# A nanobody against an enterococcal VRR-NUC protein

The target was a VRR-NUC domain-containing protein from Enterococcus, or possibly a single domain of it. The site was largely helical, taking in Arg70 and the stretch from Glu83 to Met95, along with Trp77 on a strand and the loop residues Gly73, Ser75 and Trp97.

Target sequence: MILEKDVESYFKKQIEKKGAWCPKWESPGTRGVPDRLVFLPEGRITVVEMKRPKGGVVSKSQKKIAEKLRDLGHSVWHCYSKEEADWLINTFEEMGWLQ

Starting nanobody (126 residues): QVQLQESGGGLVQAGGSLRLSCAASERTSRRRMEGWFRQGPGKEREFAAAIFGKKNKLYYADSVKGRFTISRDNDKNTVYLQMNSLKPDDTAVYYCAAEVLERDKYSRAHWVDRYWGQGTQVTVSS

In silico complex, binder last:
Amino acid sequence: MILEKDVESYFKKQIEKKGAWCPKWESPGTRGVPDRLVFLPEGRITVVEMKRPKGGVVSKSQKKIAEKLRDLGHSVWHCYSKEEADWLINTFEEMGWLQ
Amino acid sequence: QVQLQESGGGLVQAGGSLRLSCAASERTSRRRMEGWFRQGPGKEREFAAAIFGKKNKLYYADSVKGRFTISRDNDKNTVYLQMNSLKPDDTAVYYCAAEVLERDKYSRAHWVDRYWGQGTQVTVSS
């Protein structure tokens, strides 16, 4: 069984090998921010939710933050498995965000 | 909205083979993943196989590598899962899945929508 921290560690390791920097996003005083900031080449920044919602239910704060980010033009991505990590990195490569 | 319809499930003895089909209602260039997930009795839904991205990379779960083969017929908008050397542990409801990479016309933000079929039962008897 793969724990969520194992998926998060895998994603960070794999994307940083490709020239990104993937620090954890800590925001005291603001609930519901995505787990990871991803700084990509050419000045691009995006965010990734690494933790599956408890019971499959997205909290009000998570939904509100995601909506705010998307309204400002920022993509909010999800990564809950090692397969999804590989797929997300491939998506970034196909979009030209990674080489 | 993409609609997915699975077929080809059934009862088979261990060591046997089945081919599942998943017909899609429409084709879109924004589709980033087509694949299969499965849910065994009392288990969570798990990934089995996928065709991903514009270069059609193939992904398989470790539990099915070498036994399952995913393929696609673009003319029929149909994805297949050839399942060989079936084991009782392969007993599950098999769900077709497709993902579409969307982009908001105004904000330019991206998101991924995932669509599911209704599932087809595969039962492997010993």
């Amino acid at each position: 069984m793969i724990l969520e921290k194992d998926v998060e560690s895998y994603f960070k390791k794999q994307i940083e090998k490709k020239g990104a920097w993937c620090p954890k996003w800590e925001s005291p005083g603001t609930r519901g921010v995505p787990d990871r900031l991803v700084f990509l080449p050419e000045g691009r920044i995006t965010v990734v939710e690494m933790k599956r919602p408890k019971g499959g239910v997205v909290s009000k704060s998570q939904k509100k933050i995601a909506e705010k980010l998307r309204d400002l033009g920022h993509s909010v991505w999800h990564c809950y498995s090692k397969e999804e990590a590989d797929w997300l990195i491939n998506t970034f490569e196909e979009m030209g965000w990674l080489q | 909205q993409v609609q997915l319809q699975e077929s080809g499930g059934g009862l088979v003895q261990a060591g046997g083979s089945l081919r599942l089909s998943c017909a899609a209602s429409e084709r879109t260039s924004r589709r980033r993943m087509e694949g299969w997930f499965r849910q065994g009795p009392g288990k969570e839904r798990e990934f089995a196989a996928a065709i991903f991205g514009k270069k059609n990379k193939l992904y398989y779960a470790d539990s099915v590598k070498g036994r399952f083969t995913i393929s696609r017929d673009n003319d029929k908008n149909t994805v297949y899962l050839q399942m060989n050397s079936l084991k009782p542990d392969d007993t599950a409801v098999y769900y077709c899945a497709a993902e579409v990479l969307e982009r908001d016309k105004y904000s330019r933000a991206h998101w991924v929508d995932r669509y599911w079929g209704q599932g087809t039962q595969v039962t492997v008897s010993s």

Numbering runs sequentially along each chain and follows no antibody scheme. All structures and binding effects described here were computed, and none was measured in a laboratory. Each variant carried one substitution and was compared with the template, the best design up to that point.

## 1. Leucine 101 to arginine

Leu101, in the binder's CDR3, rested against the target's Trp77 and Met95. Changing it to arginine was likely a large setback. Arg101 reached the same residues, but the binder's His110 lost a hydrogen bond to target Ser75, despite picking up contact with Trp97. A charged group was probably costly to bury against this nonpolar patch.

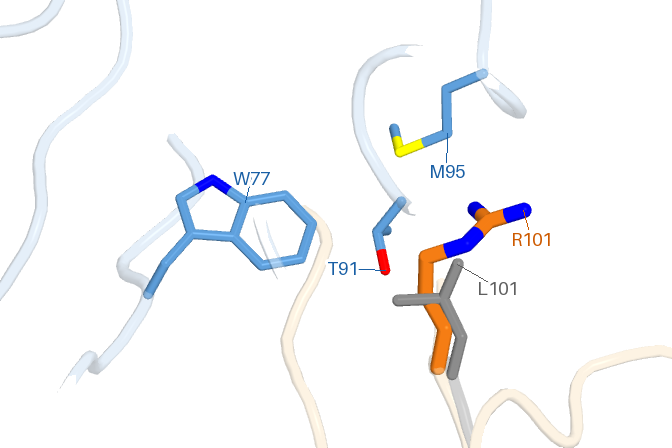
Leucine 101 to arginine near Trp77, Thr91 and Met95, with the old side chain gray, the new one orange and target residues blue, as in all close-ups. Each close-up shows one of several predicted models, with close polar atoms joined by dashes; the description keeps to bonds found in a majority of the models.

## 2. Alanine 109 to isoleucine

Ala109, in CDR3, sat against the target's Arg70 and Gly73. Isoleucine here was a large predicted loss for binding. The pose shifted: Ile109 met Ser75 and Met95 instead, and the hydrogen bond from binder Ser107 to the Arg70 backbone disappeared. The branched side chain may have been too big for the alanine's place.

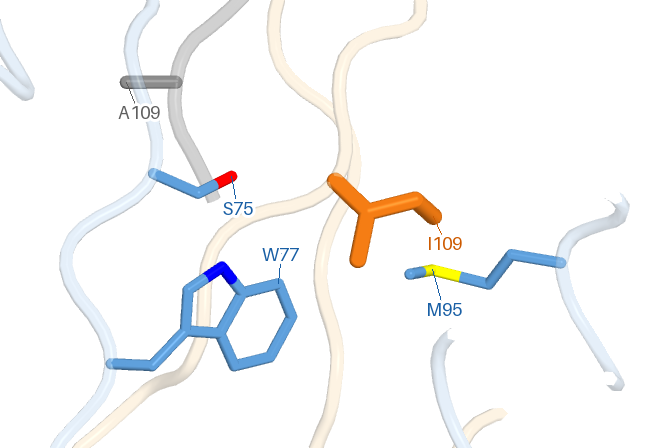
Alanine 109 to isoleucine near target Ser75, Trp77 and Met95, with the old binder laid onto the new pose.

## 3. Arginine 32 to isoleucine

Arg32, in CDR1, formed a hydrogen bond with the target's Thr91. Substituting isoleucine yielded a looser binder in the prediction. Ile32 still touched Thr91 but could not hydrogen-bond through its side chain, and a new bond from binder Tyr59 to target Asn90 did not compensate. A long, polar residue seemed better suited here.

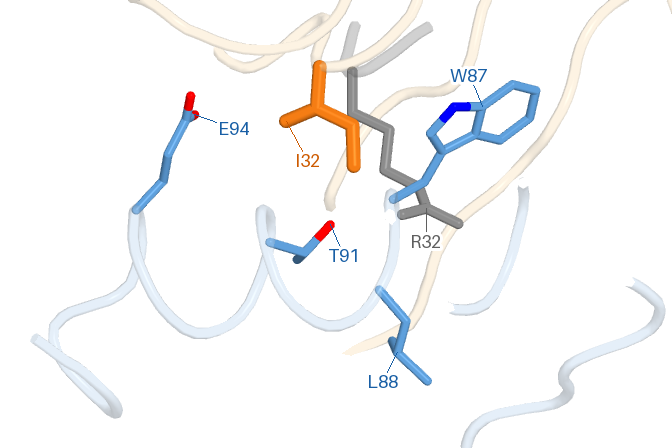
Arginine 32 to isoleucine near target Trp87, Leu88, Thr91 and Glu94.

## 4. Glutamate 99 to isoleucine

Glu99, in CDR3, only grazed the target's Trp87. Isoleucine in its place was likely a major setback. Ile99 pressed against Glu84 and Trp87, but the binder's Phe47 and Ala50 came away from Trp87, and Arg32 lost its bond to Thr91. The new contact apparently came at the expense of the surrounding fit.

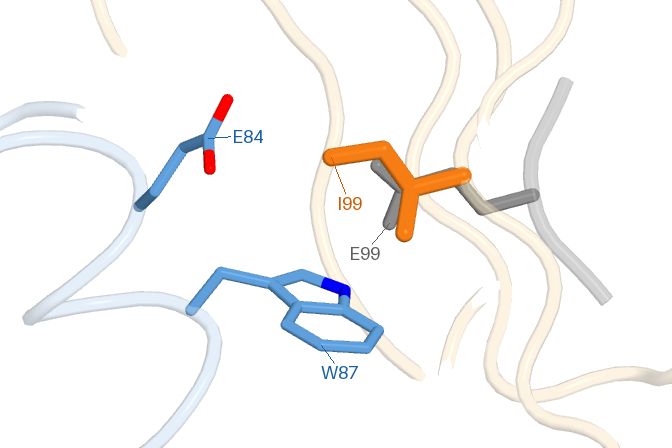
Glutamate 99 to isoleucine near target Glu84 and Trp87.

## 5. Serine 107 to glycine

Ser107, in CDR3, hydrogen-bonded to the backbone of the target's Arg70. Glycine was computed to be a heavy loss for binding. No reliable pose emerged, so there were no contacts to inspect. Removing the hydroxyl while making the backbone more flexible may have unmoored the loop.

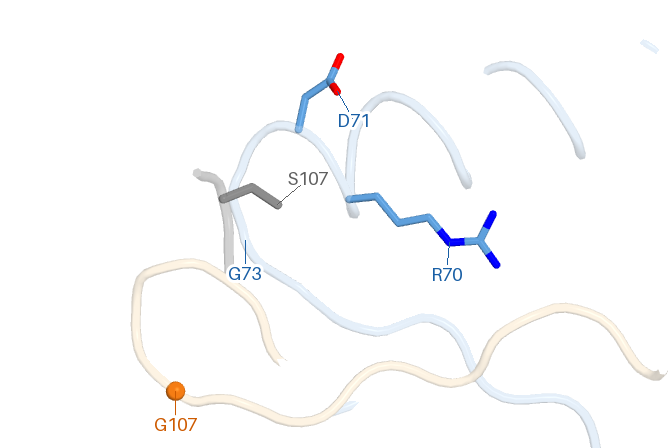
Serine 107 to glycine near target Arg70, Asp71 and Gly73, with the variant laid onto the earlier design's pose.

## 6. Glutamate 99 to leucine

Leucine was next tried in place of Glu99, with its faint touch on target Trp87. The resulting nanobody was expected to bind far more loosely. Leu99 lay against Trp87, but the pose moved, and binder Arg32 and Ser107 lost their hydrogen bonds to Thr91 and Arg70. As with isoleucine, a hydrophobic group here seemed to disturb contacts elsewhere.

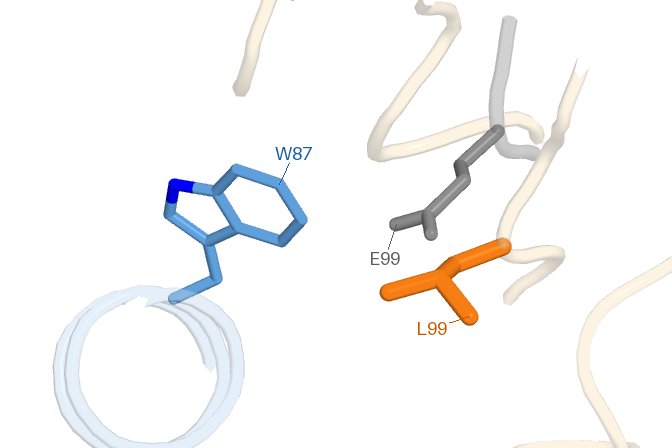
Glutamate 99 to leucine beside target Trp87.

## 7. Phenylalanine 52 to glycine

Phe52, in CDR2, leaned on the target's Trp87 and Asn90. Glycine here was likely a setback. Gly52 made no lasting contact, and the binder's Glu99 now sat against Trp87, close to the like charge of target Glu84. Losing the ring probably left part of the helix uncovered.

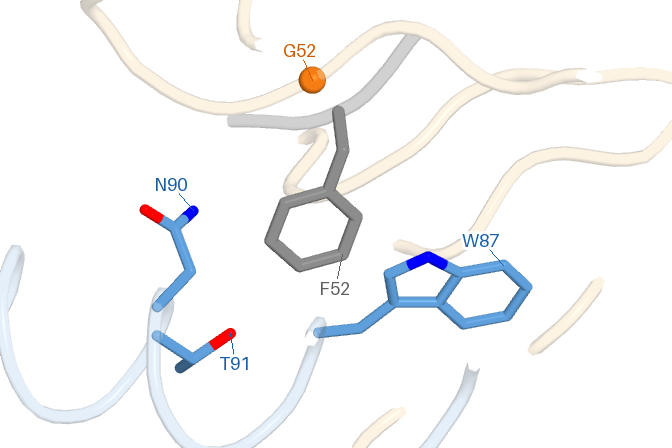
Phenylalanine 52 to glycine near target Trp87, Asn90 and Thr91.

## 8. Histidine 110 to serine

His110, in CDR3, hydrogen-bonded to the target's Ser75 through both backbone and side chain, and its ring touched Trp77 and Met95. Serine was a predicted loss for binding. Ser110 kept the backbone bond and Trp77 but gave up Met95 and the side-chain bond. Either loss could have accounted for the result.

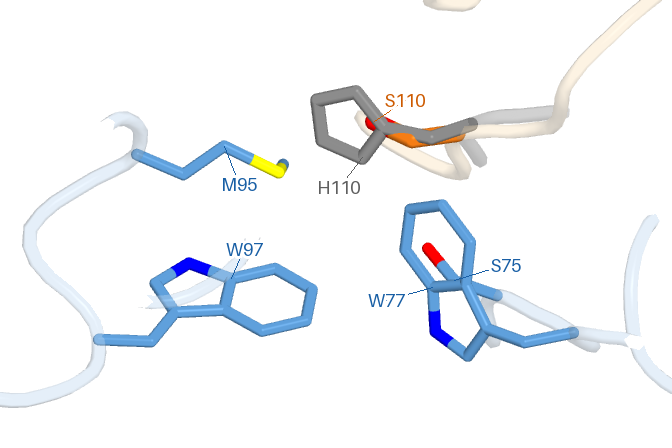
Histidine 110 to serine near target Ser75, Trp77, Met95 and Trp97.

## 9. Histidine 110 to phenylalanine

The same His110, bonded to target Ser75 and resting on Trp77 and Met95, was changed to phenylalanine. This yielded a binder predicted to hold the target more tightly. Phe110 kept the backbone bond, Trp77 and Met95, and also reached Trp97. Filling this nonpolar pocket was apparently worth more than the side-chain hydrogen bond. The variant became the template.

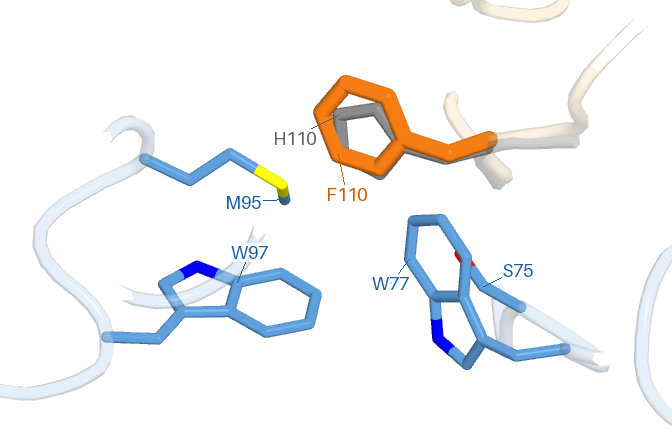
Histidine 110 to phenylalanine near target Ser75, Trp77, Met95 and Trp97.

## 10. Phenylalanine 110 to alanine

Phe110 now lay among the target's Trp77, Met95 and Trp97. Trimming it to alanine was likely a severe setback. Ala110 retained the backbone bond to Ser75 and contact with Trp77 but lost Met95 and Trp97, while binder Ser107 and Ala109 let go of Arg70. The ring may therefore have helped to seat the neighboring loop as well.

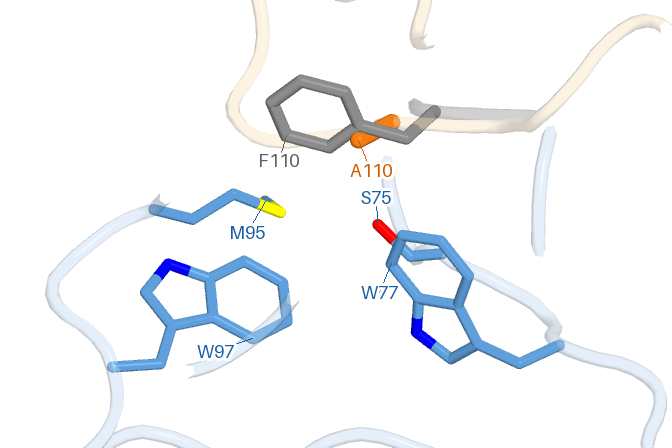
Phenylalanine 110 to alanine near target Ser75, Trp77, Met95 and Trp97.

## 11. Tyrosine 59 to glycine

Tyr59, in CDR2, rested on the target's Trp87. Glycine here was a predicted gain for binding. Gly59 had no stable contact of its own, but binder Lys57 gained a hydrogen bond to Asn90 and a salt bridge with Glu93, and Phe52 reached Asp86. Removing the bulky ring may have let CDR2 settle against the helix. This variant, carrying Phe110 and Gly59, became the template.

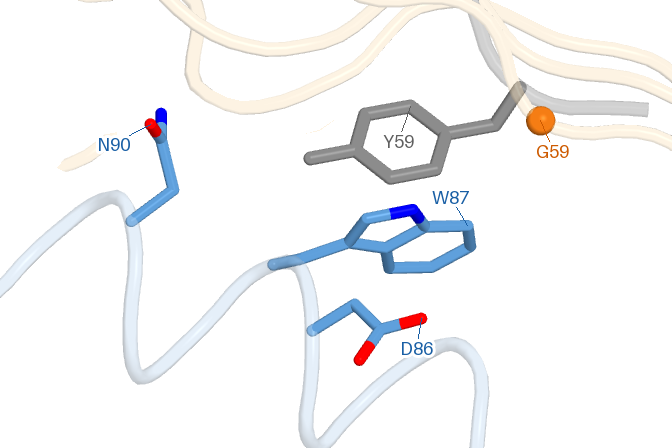
Tyrosine 59 to glycine near target Asp86, Trp87 and Asn90.

## 12. Glycine 53 to histidine

Gly53, in CDR2, just brushed the target's Asn90 and Glu94. With histidine there, modelled binding was much looser. The variant had no dependable pose, leaving the cause uncertain. There may have been no room for a ring, or the loop may have needed a backbone shape that glycine adopts easily.

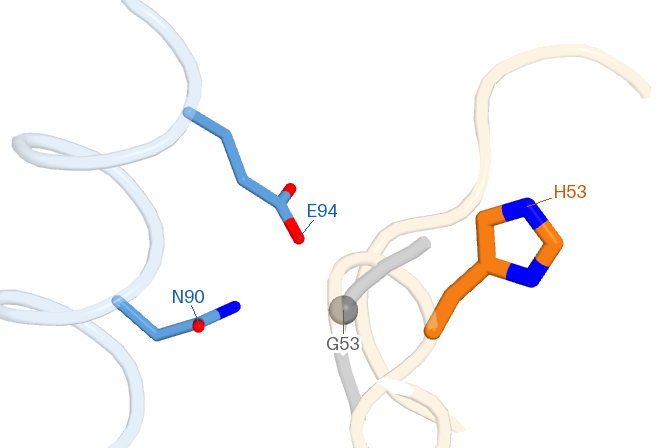
Glycine 53 to histidine near target Asn90 and Glu94, with the variant laid onto the earlier design's pose.

## 13. Arginine 32 to phenylalanine

In this template, Arg32 of CDR1 lay against the target's Trp87. Phenylalanine was likely a large setback. Phe32 touched both Trp87 and Thr91, while binder Phe52 lost Asp86, changes that hardly explained so large an effect. Together with the isoleucine variant, the result suggested that arginine's polarity or flexibility mattered.

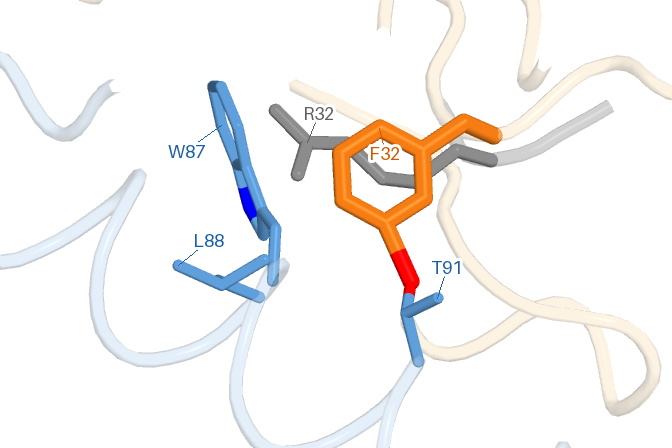
Arginine 32 to phenylalanine near target Trp87, Leu88 and Thr91.

## 14. Arginine 114 to phenylalanine

Arg114, in CDR3, formed a salt bridge with the target's Glu84. Phenylalanine was a steep loss for computed binding. Phe114 found no steady partner, and the pose shifted, taking binder Phe47 and Ala50 off Trp87 and moving Phe52 toward Glu83 and Glu84. The charge pair had probably helped hold the nanobody in position.

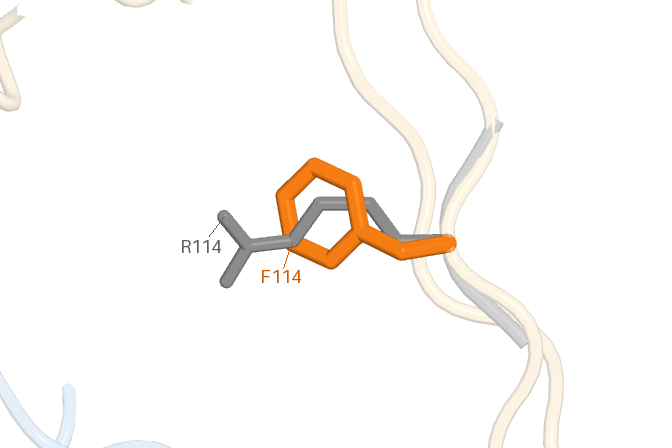
Arginine 114 to phenylalanine, with the old binder laid onto the new pose and no target residue near enough to draw.

## 15. Phenylalanine 110 to tyrosine

Phe110, nestled among the target's Trp77, Met95 and Trp97, was changed to tyrosine. This yielded a binder predicted to be about equivalent to the template. Tyr110 made the same contacts, including the backbone bond to Ser75, so the hydroxyl seemed tolerated without adding anything. Phenylalanine was retained.

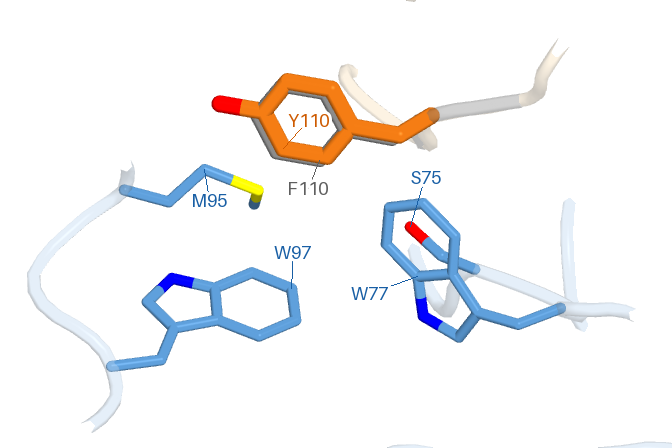
Phenylalanine 110 to tyrosine near target Ser75, Trp77, Met95 and Trp97.

## 16. Phenylalanine 110 to histidine

Phe110, with its contacts to target Trp77, Met95 and Trp97, was returned to the original histidine. This was likely a major setback, and no trustworthy pose was found. A smaller, more polar ring presumably suited the pocket less well. Histidine had supported a pose while Tyr59 was present, however, so its effect may have depended on the rest of the binder.

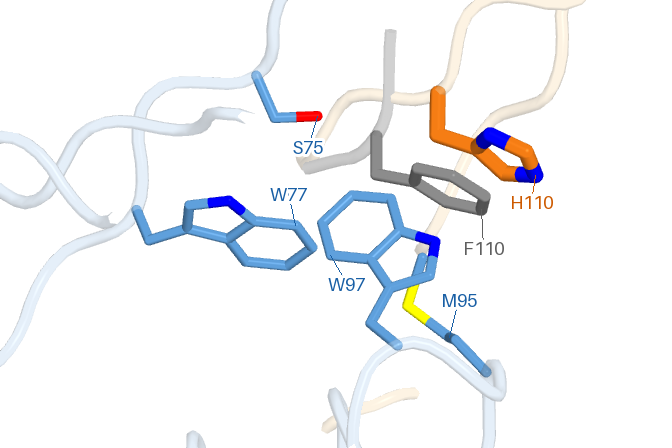
Phenylalanine 110 to histidine near target Ser75, Trp77, Met95 and Trp97.

## 17. Phenylalanine 110 to glycine

Glycine at position 110 removed the whole side chain that touched the target's Trp77, Met95 and Trp97. It was a large predicted loss for binding, and the model could not place the variant with confidence. As with serine and alanine, the pocket was probably left underfilled, and extra flexibility may have added to the cost.

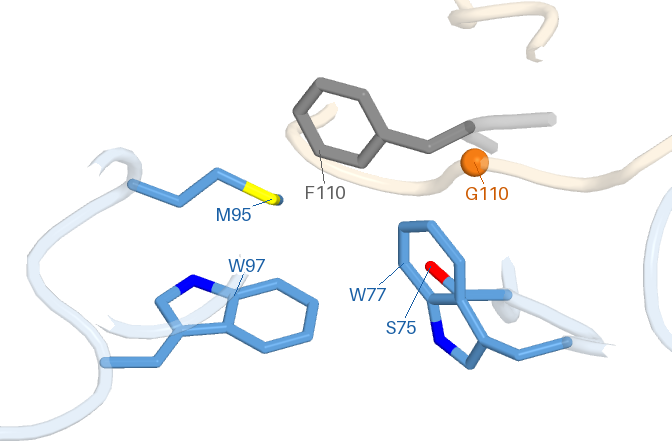
Phenylalanine 110 to glycine near target Ser75, Trp77, Met95 and Trp97.

## The best design

The best design was variant 11, which combined histidine 110 to phenylalanine with tyrosine 59 to glycine. It was predicted to bind better than the starting nanobody, and its interface was modelled with confidence.

Final sequence: QVQLQESGGGLVQAGGSLRLSCAASERTSRRRMEGWFRQGPGKEREFAAAIFGKKNKLGYADSVKGRFTISRDNDKNTVYLQMNSLKPDDTAVYYCAAEVLERDKYSRAFWVDRYWGQGTQVTVSS

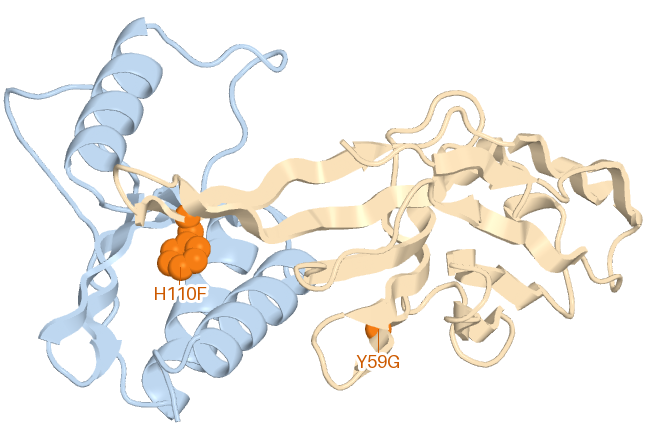
The final complex, with the target pale blue, the binder pale orange and the side chains that differ from the start shown as orange spheres.

## What this target wants from a binder

The predictions favored covering two nonpolar patches. At the target's Trp77, Met95 and Trp97, they preferred phenylalanine or tyrosine at binder position 110, with its backbone bonded to Ser75 and with Leu101 and Val112 nearby. Around target Trp87, the best design placed Arg32, Met33, Phe47, Ala50 and Phe52, and the ring at 52 was worth keeping.

Polar contacts appeared to fix the pose: binder Ser107 with the Arg70 backbone, Arg114 with Glu84, Lys57 with Asn90 and Glu93, and the Lys54 backbone with Glu94. Small residues were favored at binder positions 53, 59 and 109, with glycine at 59 apparently giving its neighbors room.

The predictions argued against arginine at 101, histidine or small residues at 110, bulk at 53 or 109, and removing the polar groups at 107 or 114. They also disfavored the hydrophobic replacements tried for Arg32 and Glu99, even though Glu99 sat near the like-charged target Glu84. Extra contact by one side chain was no advantage when the surrounding fit suffered.